Biochemist: The target is an AlpA family phage regulatory protein from Arcobacteraceae: MSDTLLKKPDILKILKIGRNKLYDIINSGDFIKPVRLPNTQIDLYSNNELQDWIQKQKEVRNKTPSFMSPNSQKREN

The starting binder is an antibody Fv, numbered sequentially along each chain: VH: QVQLVQSGAEVKKPGSSVKVSCKASGYTGTNRSFHWVRQAPGQGLEWIGYIDLDLEQIEYNQNFKDKATITADESTNTAYMELSSLRSEDTAFYFCARFKFGLDYWGQGTTVTVSS VL: DIQLTQSPSSLSASVGDRVTMSCKSSQSLLSSVNGKSRLAWYQQKPGKAPKLLIYWADTLESGVPSRFSGSGSGTDFTLTISSLQPEDIATYYCHQWSNGYTFGGGTKLEIK

Predicted structure:
Amino acid sequence: MSDTLLKKPDILKILKIGRNKLYDIINSGDFIKPVRLPNTQIDLYSNNELQDWIQKQKEVRNKTPSFMSPNSQKREN
Amino acid sequence: QVQLVQSGAEVKKPGSSVKVSCKASGYTGTNRSFHWVRQAPGQGLEWIGYIDLDLEQIEYNQNFKDKATITADESTNTAYMELSSLRSEDTAFYFCARFKFGLDYWGQGTTVTVSS
Amino acid sequence: DIQLTQSPSSLSASVGDRVTMSCKSSQSLLSSVNGKSRLAWYQQKPGKAPKLLIYWADTLESGVPSRFSGSGSGTDFTLTISSLQPEDIATYYCHQWSNGYTFGGGTKLEIK
């Protein structure tokens, strides 16, 4: 599978979340690790790894009834 | 270590504008944000807005969206806040700060005095 | 808009006293991600920039003396100084980042 590298604004758009929630997720220790290309100082993220992470959140929702809100379209700060 | 250095004190006439700078050193590719905070004489702290270089976002306190314009030069890690249409009530100490679960590093502050 | 109400507005205590001050939020500050409250405490001495003391309501910032502690969750928060020192004369602010970045009105602490 081909992969793409995402910037943090791309992650906000894909996940439909705000700044605070993204930084909480990144610093939780359970989010994907960044990729840093040679000659850059910008953290980038694999889209394939992001999609895997999203799938894991769906699995948590399905096993935990308190997660059964329509949260795939509604994540808040 | 993160350090924020602000431009010097400004004395301005009503109706003019002022641009305050905040240069960061020690930013290392994460949490590259600049928050601006005002403190009028004898008063508390008031958040103006921020620019986040990693998220490519700018947000303003609604009370300041017609007063303040926040920009940055990413190549020099320097943020700017321009205050327009200055009035005497804009006389205050203006701080920049970095946010990482709280404003953990602060500039030294810039006094802006607006008098006729 | 989230309002933070600090009380008392001013406070006087003796060296060695246990000091507490309150910050109340008009809305819950809990993060749904980690269950921690998006609240920080700052110390500001006259003529100086504020200094971060505590974040996530109860996490002590590196280099801050252990006599400082934070407690509370959701809407009600307390800053405690276990044994007041002369250098603790300052104004203390709470600050939230759940919606916007609002500060409380401050508590001015003086030594008797």
């Amino acid at each position: 599978m081909s992969d793409t590298l995402l910037k943090k604004p791309d992650i906000l758009k894909i996940l439909k979340i705000g700044r605070n929630k993204l930084y909480d997720i990144i610093n939780s220790g359970d989010f994907i690790k960044p990729v840093r290309l040679p000659n850059t100082q910008i953290d980038l993220y694999s889209n394939n790894e992001l999609q895997d992470w999203i799938q894991k959140q769906k699995e948590v929702r399905n096993k935990t009834p308190s997660f059964m809100s329509p949260n795939s379209q509604k994540r808040e700060n | 270590q993160v350090q924020l250095v602000q431009s010097g004190a400004e004395v301005k006439k009503p109706g003019s504008s002022v641009k305050v700078s905040c240069k960061a050193s020690g930013y290392t590719g994460t949490n590259r944000s600049f928050h601006w905070v005002r403190q009028a004489p004898g008063q508390g702290l008031e958040w103006i807005g921020y620019i986040d270089l990693d998220l490519e976002q700018i947000e303003y306190n609604q009370n300041f969206k017609d007063k303040a314009t926040i920009t940055a030069d990413e190549s020099t890690n320097t943020a700017y806040m321009e205050l327009s249409s200055l009035r005497s009530e804009d006389t205050a100490f203006y701080f920049c700060a970095r946010f990482k679960f709280g404003l953990d590093y602060w500039g030294q502050g810039t006094t802006v005095t607006v008098s006729s | 808009d989230i309002q933070l109400t600090q009380s008392p507005s001013s406070l006087s205590a003796s060296v060695g006293d246990r000091v507490t001050m309150s910050c109340k939020s008009s809305q819950s500050l809990l993060s749904s991600v980690n269950g921690k409250s998006r609240l920080a405490w700052y110390q500001q001495k006259p003529g100086k920039a504020p200094k971060l003391l505590i974040y996530w309501a109860d996490t002590l910032e590196s280099g801050v003396p252990s006599r400082f502690s934070g407690s509370g969750s959701g809407t009600d928060f307390t800053l405690t100084i276990s044994s007041l020192q002369p250098e603790d004369i300052a104004t203390y602010y709470c600050h939230q980042w759940s919606n916007g970045y609002t500060f409380g009105g401050g508590t001015k602490l003086e030594i008797k």

Where do they meet?

Structural biologist: Mainly on target helices. The heavy chain covers target Lys7 to Pro9, Leu12, Arg19, Tyr23 and Asn27, while the light chain meets Arg19 to Lys21, Asp24 and Ile25. All structures and binding effects here are computed predictions, not experimental findings.

Biochemist: Does heavy-chain D52L damage the interface?

Structural biologist: Yes, predicted binding suffers badly. In CDR-H2, Asp52 forms a salt bridge with target Arg19 and a hydrogen bond with Tyr23. Leucine can make neither, and the variant has no reliable pose.

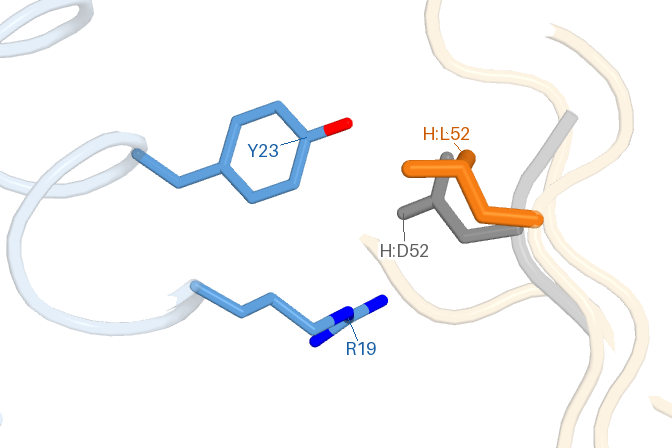
Heavy-chain D52L overlaid on the earlier pose, with the old side chain gray, the new orange, and target Arg19 and Tyr23 blue. In every panel, a dashed line is a polar contact in that particular model; a bond that most other predictions lack is treated as absent in the text.

Biochemist: Does heavy-chain D52F with L55G help or hurt?

Structural biologist: It is predicted to hurt. Phenylalanine lacks the carboxylate, and glycine removes the side chain lying against target Lys8, Leu12, Arg19 and Tyr23. The pose is uncertain, and either edit could be responsible.

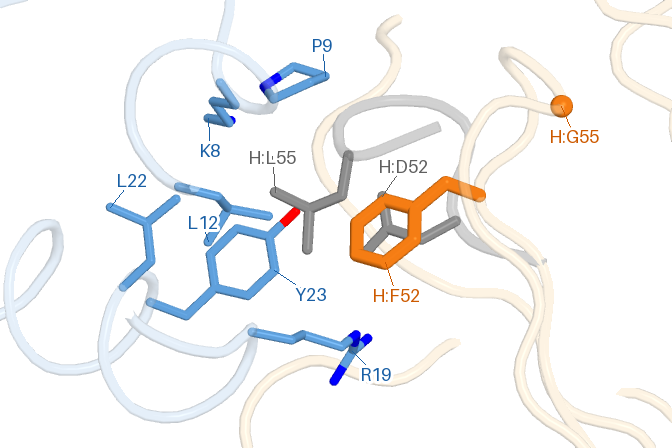
Heavy-chain D52F and L55G overlaid on the earlier pose, near target Leu12, Arg19 and Tyr23.

Biochemist: Would light-chain R38Q lose grip?

Structural biologist: Yes, its modelled grip loosens. Arg38 in CDR-L1 pairs with target Asp24. No dependable pose emerges, but neutral glutamine cannot preserve that salt bridge.

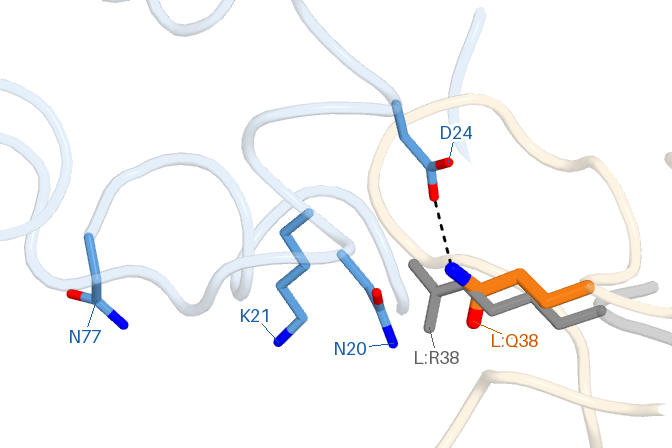
Light-chain R38Q near target Asn20, Lys21 and Asp24.

Biochemist: Is heavy-chain D52E with L55I likely to gain or lose affinity?

Structural biologist: Likely neither; predicted affinity holds. Glutamate keeps the bonds to target Arg19 and Tyr23, and isoleucine covers the same patch as leucine. Preserving the chemistry seems sufficient here. The starting design remains our template, the best so far.

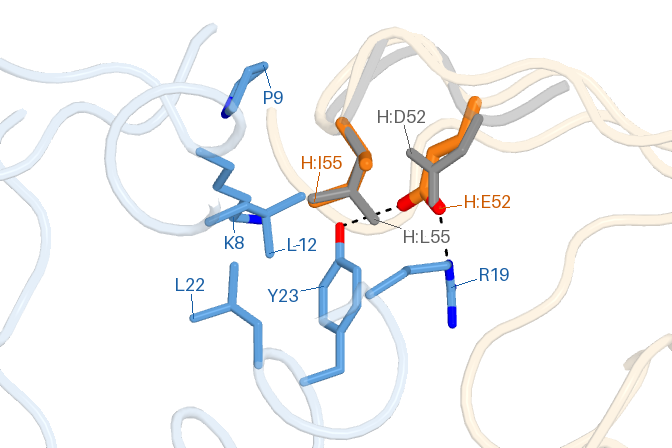
Heavy-chain D52E and L55I near target Lys8, Leu12, Arg19 and Tyr23.

Biochemist: Before I order light-chain S31T with S98P, does it hurt binding?

Structural biologist: Yes, computed binding suffers. Thr31 retains the hydrogen bond to target Asp24. In CDR-L3, Pro98 rests against target Asn20, but neighbouring Trp97 loses its backbone hydrogen bond to that residue. Proline may constrain the loop, though this trial cannot separate the edits.

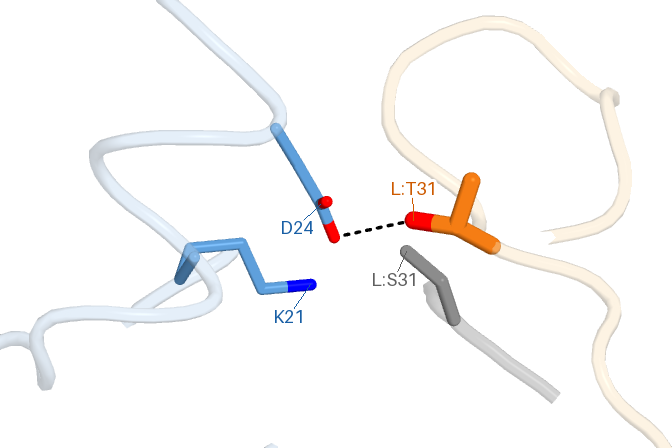
Light-chain S31T near target Lys21 and Asp24.

Biochemist: Does light-chain S32T damage the interface?

Structural biologist: No, binding is expected to hold. Both side chains only graze target Lys21 from CDR-L1, so the extra methyl probably changes little. The template stays.

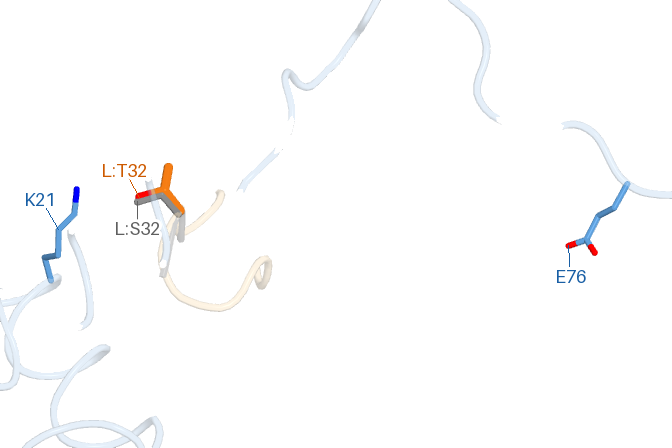
Light-chain S32T near target Lys21 and Glu76.

Biochemist: Does heavy-chain N31E help or hurt?

Structural biologist: It helps in the prediction. Asn31 in CDR-H1 hardly reaches target Tyr23, whereas glutamate lies against it and hydrogen-bonds to target Asn27, probably thanks to its extra length. N31E joins the template.

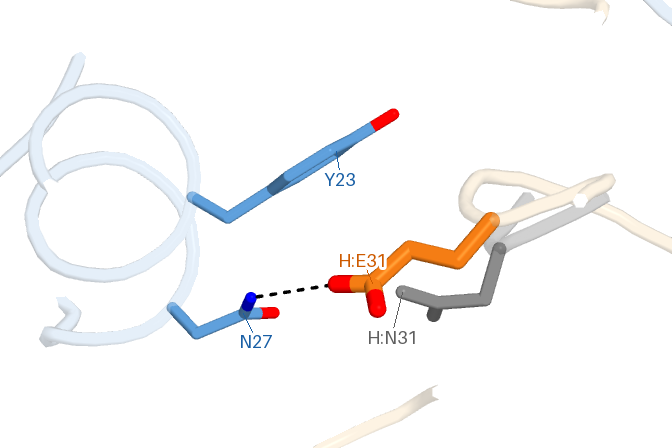
Heavy-chain N31E near target Tyr23 and Asn27.

Biochemist: Would light-chain S32M lose grip?

Structural biologist: Yes, its predicted grip loosens. In the updated template, Ser32 hydrogen-bonds to target Glu76. Methionine finds no lasting contact, suggesting that this spot suits a small polar residue.

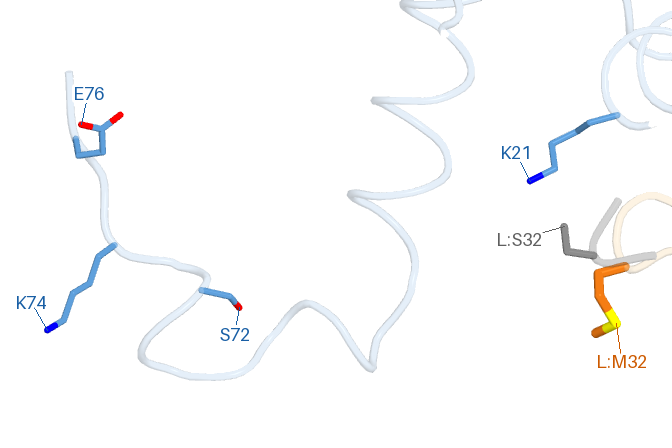
Light-chain S32M near target Lys21, Lys74 and Glu76.

Biochemist: Should heavy-chain L55R with light-chain N99T gain or lose affinity?

Structural biologist: It is predicted to lose a great deal. Arginine replaces a leucine beside target Lys8 and Arg19, inviting charge repulsion, while light-chain Asn99 normally touches target Asn77. Without a trustworthy pose, the cause remains open.

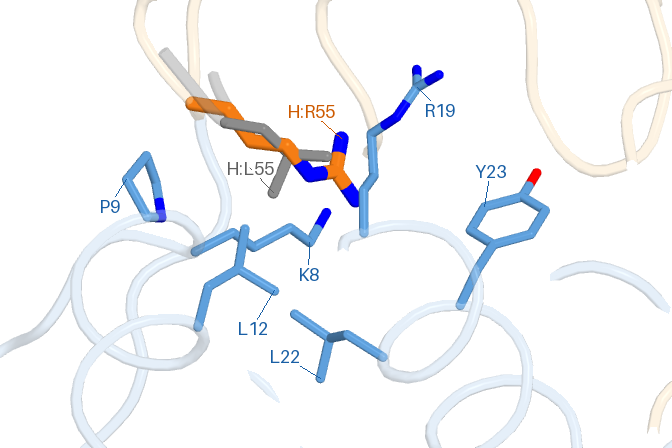
Heavy-chain L55R near target Lys8, Leu12 and Arg19.

Biochemist: Before I order heavy-chain L55A with F99Q, does it hurt?

Structural biologist: No, it is modelled as essentially neutral. Of leucine's target contacts, alanine keeps only Arg19. In CDR-H3, Gln99 hydrogen-bonds to that arginine, where Phe99 has no stable contact, perhaps offsetting the lost packing. Neither edit is kept.

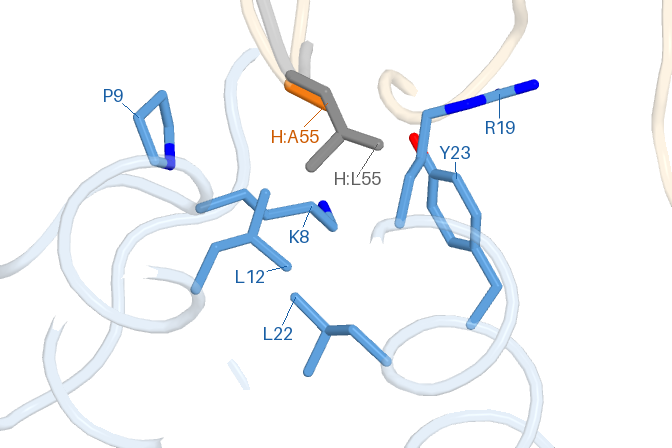
Heavy-chain L55A near target Leu12, Arg19 and Tyr23.

Biochemist: Does heavy-chain S33D with light-chain V33R damage the interface?

Structural biologist: Yes, predicted binding suffers severely. Heavy-chain Ser33 has no regular partner, but light-chain Val33 nestles against target Lys21, Asp24 and Ile25. Arginine may fit poorly there, although the variant cannot be placed reliably and the aspartate could contribute.

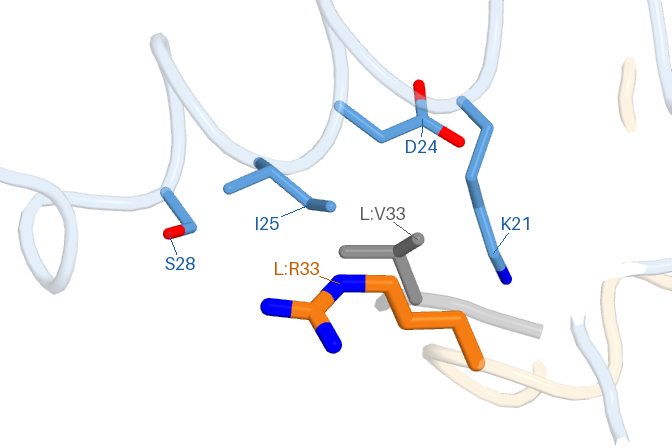
Light-chain V33R near target Lys21, Asp24 and Ile25.

Biochemist: Does heavy-chain S33N with D52G help or hurt?

Structural biologist: It hurts computed binding. Position 33 still makes no lasting contact, while Gly52 gives up the hydrogen bond to target Tyr23. Nearby heavy-chain Asp54 also loses its salt bridge to target Lys8. The missing carboxylate is a plausible cause, though not isolated here.

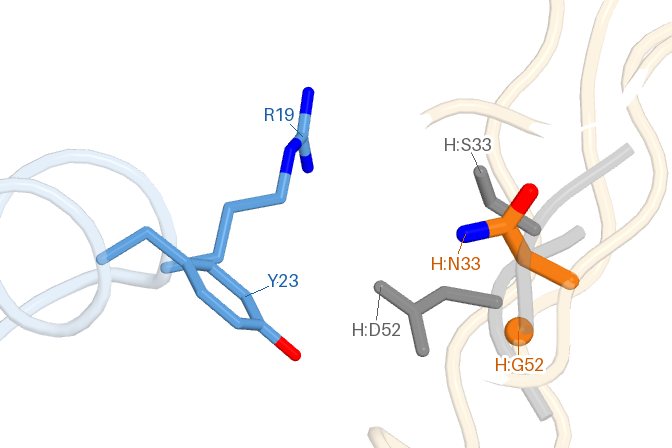
Heavy-chain S33N and D52G near target Arg19 and Tyr23.

Biochemist: Would heavy-chain K100Q with light-chain S32D lose grip?

Structural biologist: No, its predicted grip tightens. Light-chain Asp32 trades serine's hydrogen bonds with target Glu76 for a salt bridge with target Lys21. Heavy-chain position 100 only brushes target Asn27 either way. Both edits make the binder less positive, which may suit this basic site, and both enter the template.

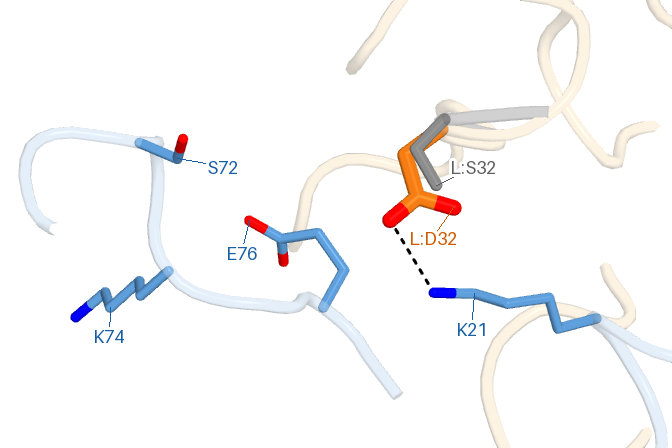
Light-chain S32D near target Lys21, Lys74 and Glu76.

Biochemist: Is heavy-chain L55S likely to gain or lose affinity?

Structural biologist: A large loss is predicted. Leu55 now contacts target Lys8, Pro9, Leu12, Arg19 and Tyr23. Small, polar serine presumably cannot replace that packing, and no convincing pose emerges.

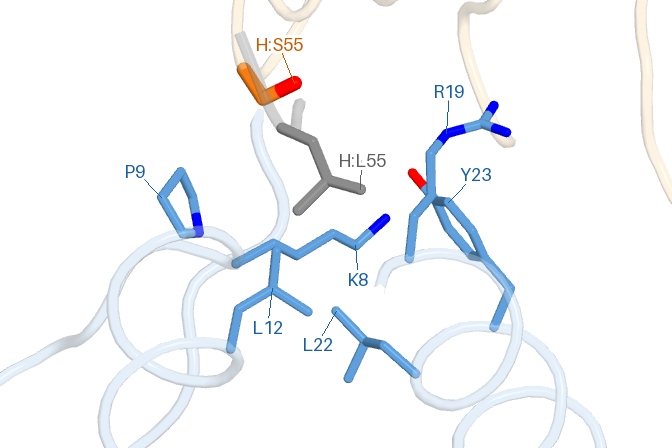
Heavy-chain L55S overlaid on the earlier pose, near target Lys8, Pro9, Leu12, Arg19 and Tyr23.

Biochemist: Before I order heavy-chain F101E with light-chain Y101W, does it hurt?

Structural biologist: No, it is predicted to help. Heavy-chain Glu101 touches target Asn27, as phenylalanine does. Light-chain Trp101 replaces tyrosine's hydrogen bond to target Arg19 with packing, for which its broad ring seems suited. Light-chain Trp56 gains contact with target Asp24, although heavy-chain Asp52 loses its salt bridge to target Arg19. Both edits are kept, and neither can take sole credit.

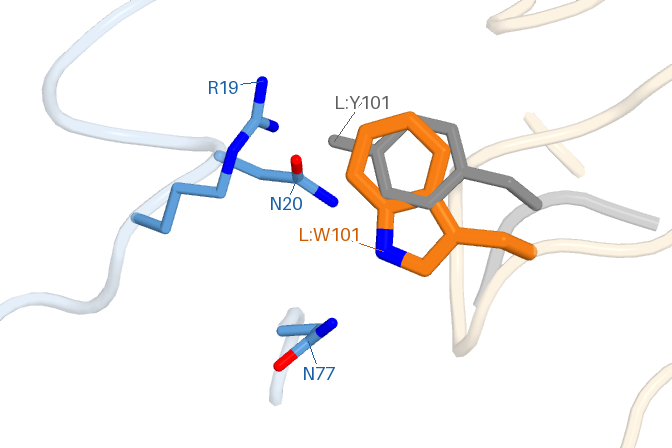
Light-chain Y101W near target Arg19, Asn20 and Asn77.

Biochemist: Does heavy-chain Y27H with light-chain S31F damage the interface?

Structural biologist: Yes, modelled binding suffers greatly. Heavy-chain position 27 has no persistent contact either way. Light-chain Phe31 presses against target Lys21 and Asp24 but forfeits serine's hydrogen bond to the latter, and heavy-chain Glu56 loses its salt bridge to target Lys7. The bulky ring may shift the interface, though Y27H could act indirectly.

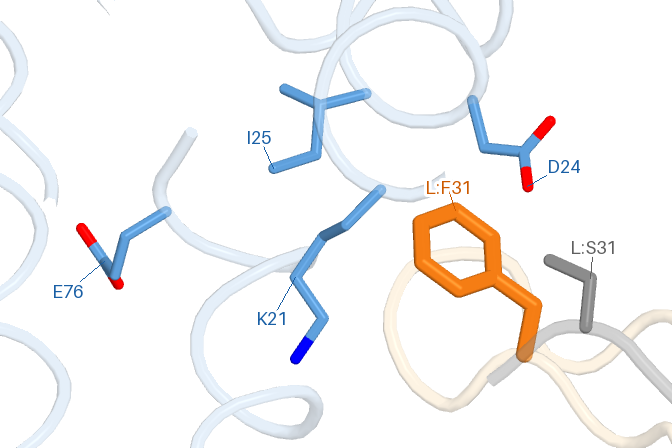
Light-chain S31F near target Lys21, Asp24 and Ile25.

Biochemist: Which design is best overall?

Structural biologist: The template carrying heavy-chain N31E, K100Q and F101E with light-chain S32D and Y101W. It has a confidently modelled interface and is predicted to bind far better than the start: VH: QVQLVQSGAEVKKPGSSVKVSCKASGYTGTERSFHWVRQAPGQGLEWIGYIDLDLEQIEYNQNFKDKATITADESTNTAYMELSSLRSEDTAFYFCARFQEGLDYWGQGTTVTVSS VL: DIQLTQSPSSLSASVGDRVTMSCKSSQSLLSDVNGKSRLAWYQQKPGKAPKLLIYWADTLESGVPSRFSGSGSGTDFTLTISSLQPEDIATYYCHQWSNGWTFGGGTKLEIK

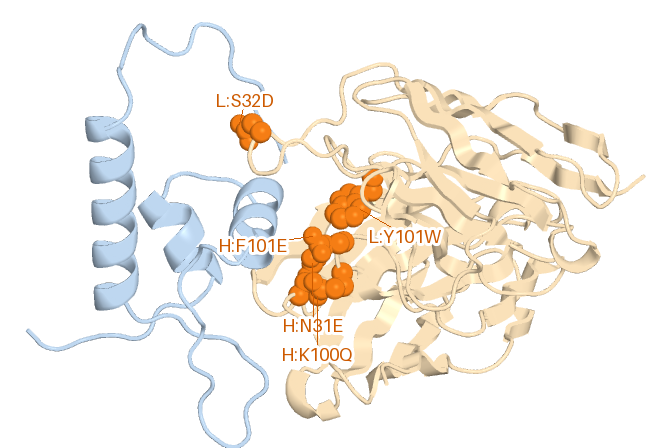
The final complex, with the target pale blue, the binder pale orange and side chains that differ from the start as orange spheres.

Biochemist: So what does this target want from a binder?

Structural biologist: The predictions favor acidic side chains facing its basic ones: heavy-chain Glu31, Asp54 and Glu56 at target Arg19, Lys8 and Lys7 respectively, and light-chain Asp32 at target Lys21. They also favor a carboxylate at heavy-chain 52 for target Tyr23, while target Asp24 suits light-chain Arg38 and the small hydroxyl side chain of Ser31.

Packing comes from an aliphatic residue at heavy-chain 55, compact light-chain Val33 and aromatic light-chain Trp101. Avoid removing the charge at heavy-chain 52 or light-chain 38, or putting serine at heavy-chain 55 or methionine at light-chain 32. Paired edits also argue, less firmly, against arginine at heavy-chain 55 and bulky residues at light-chain 31 and 33.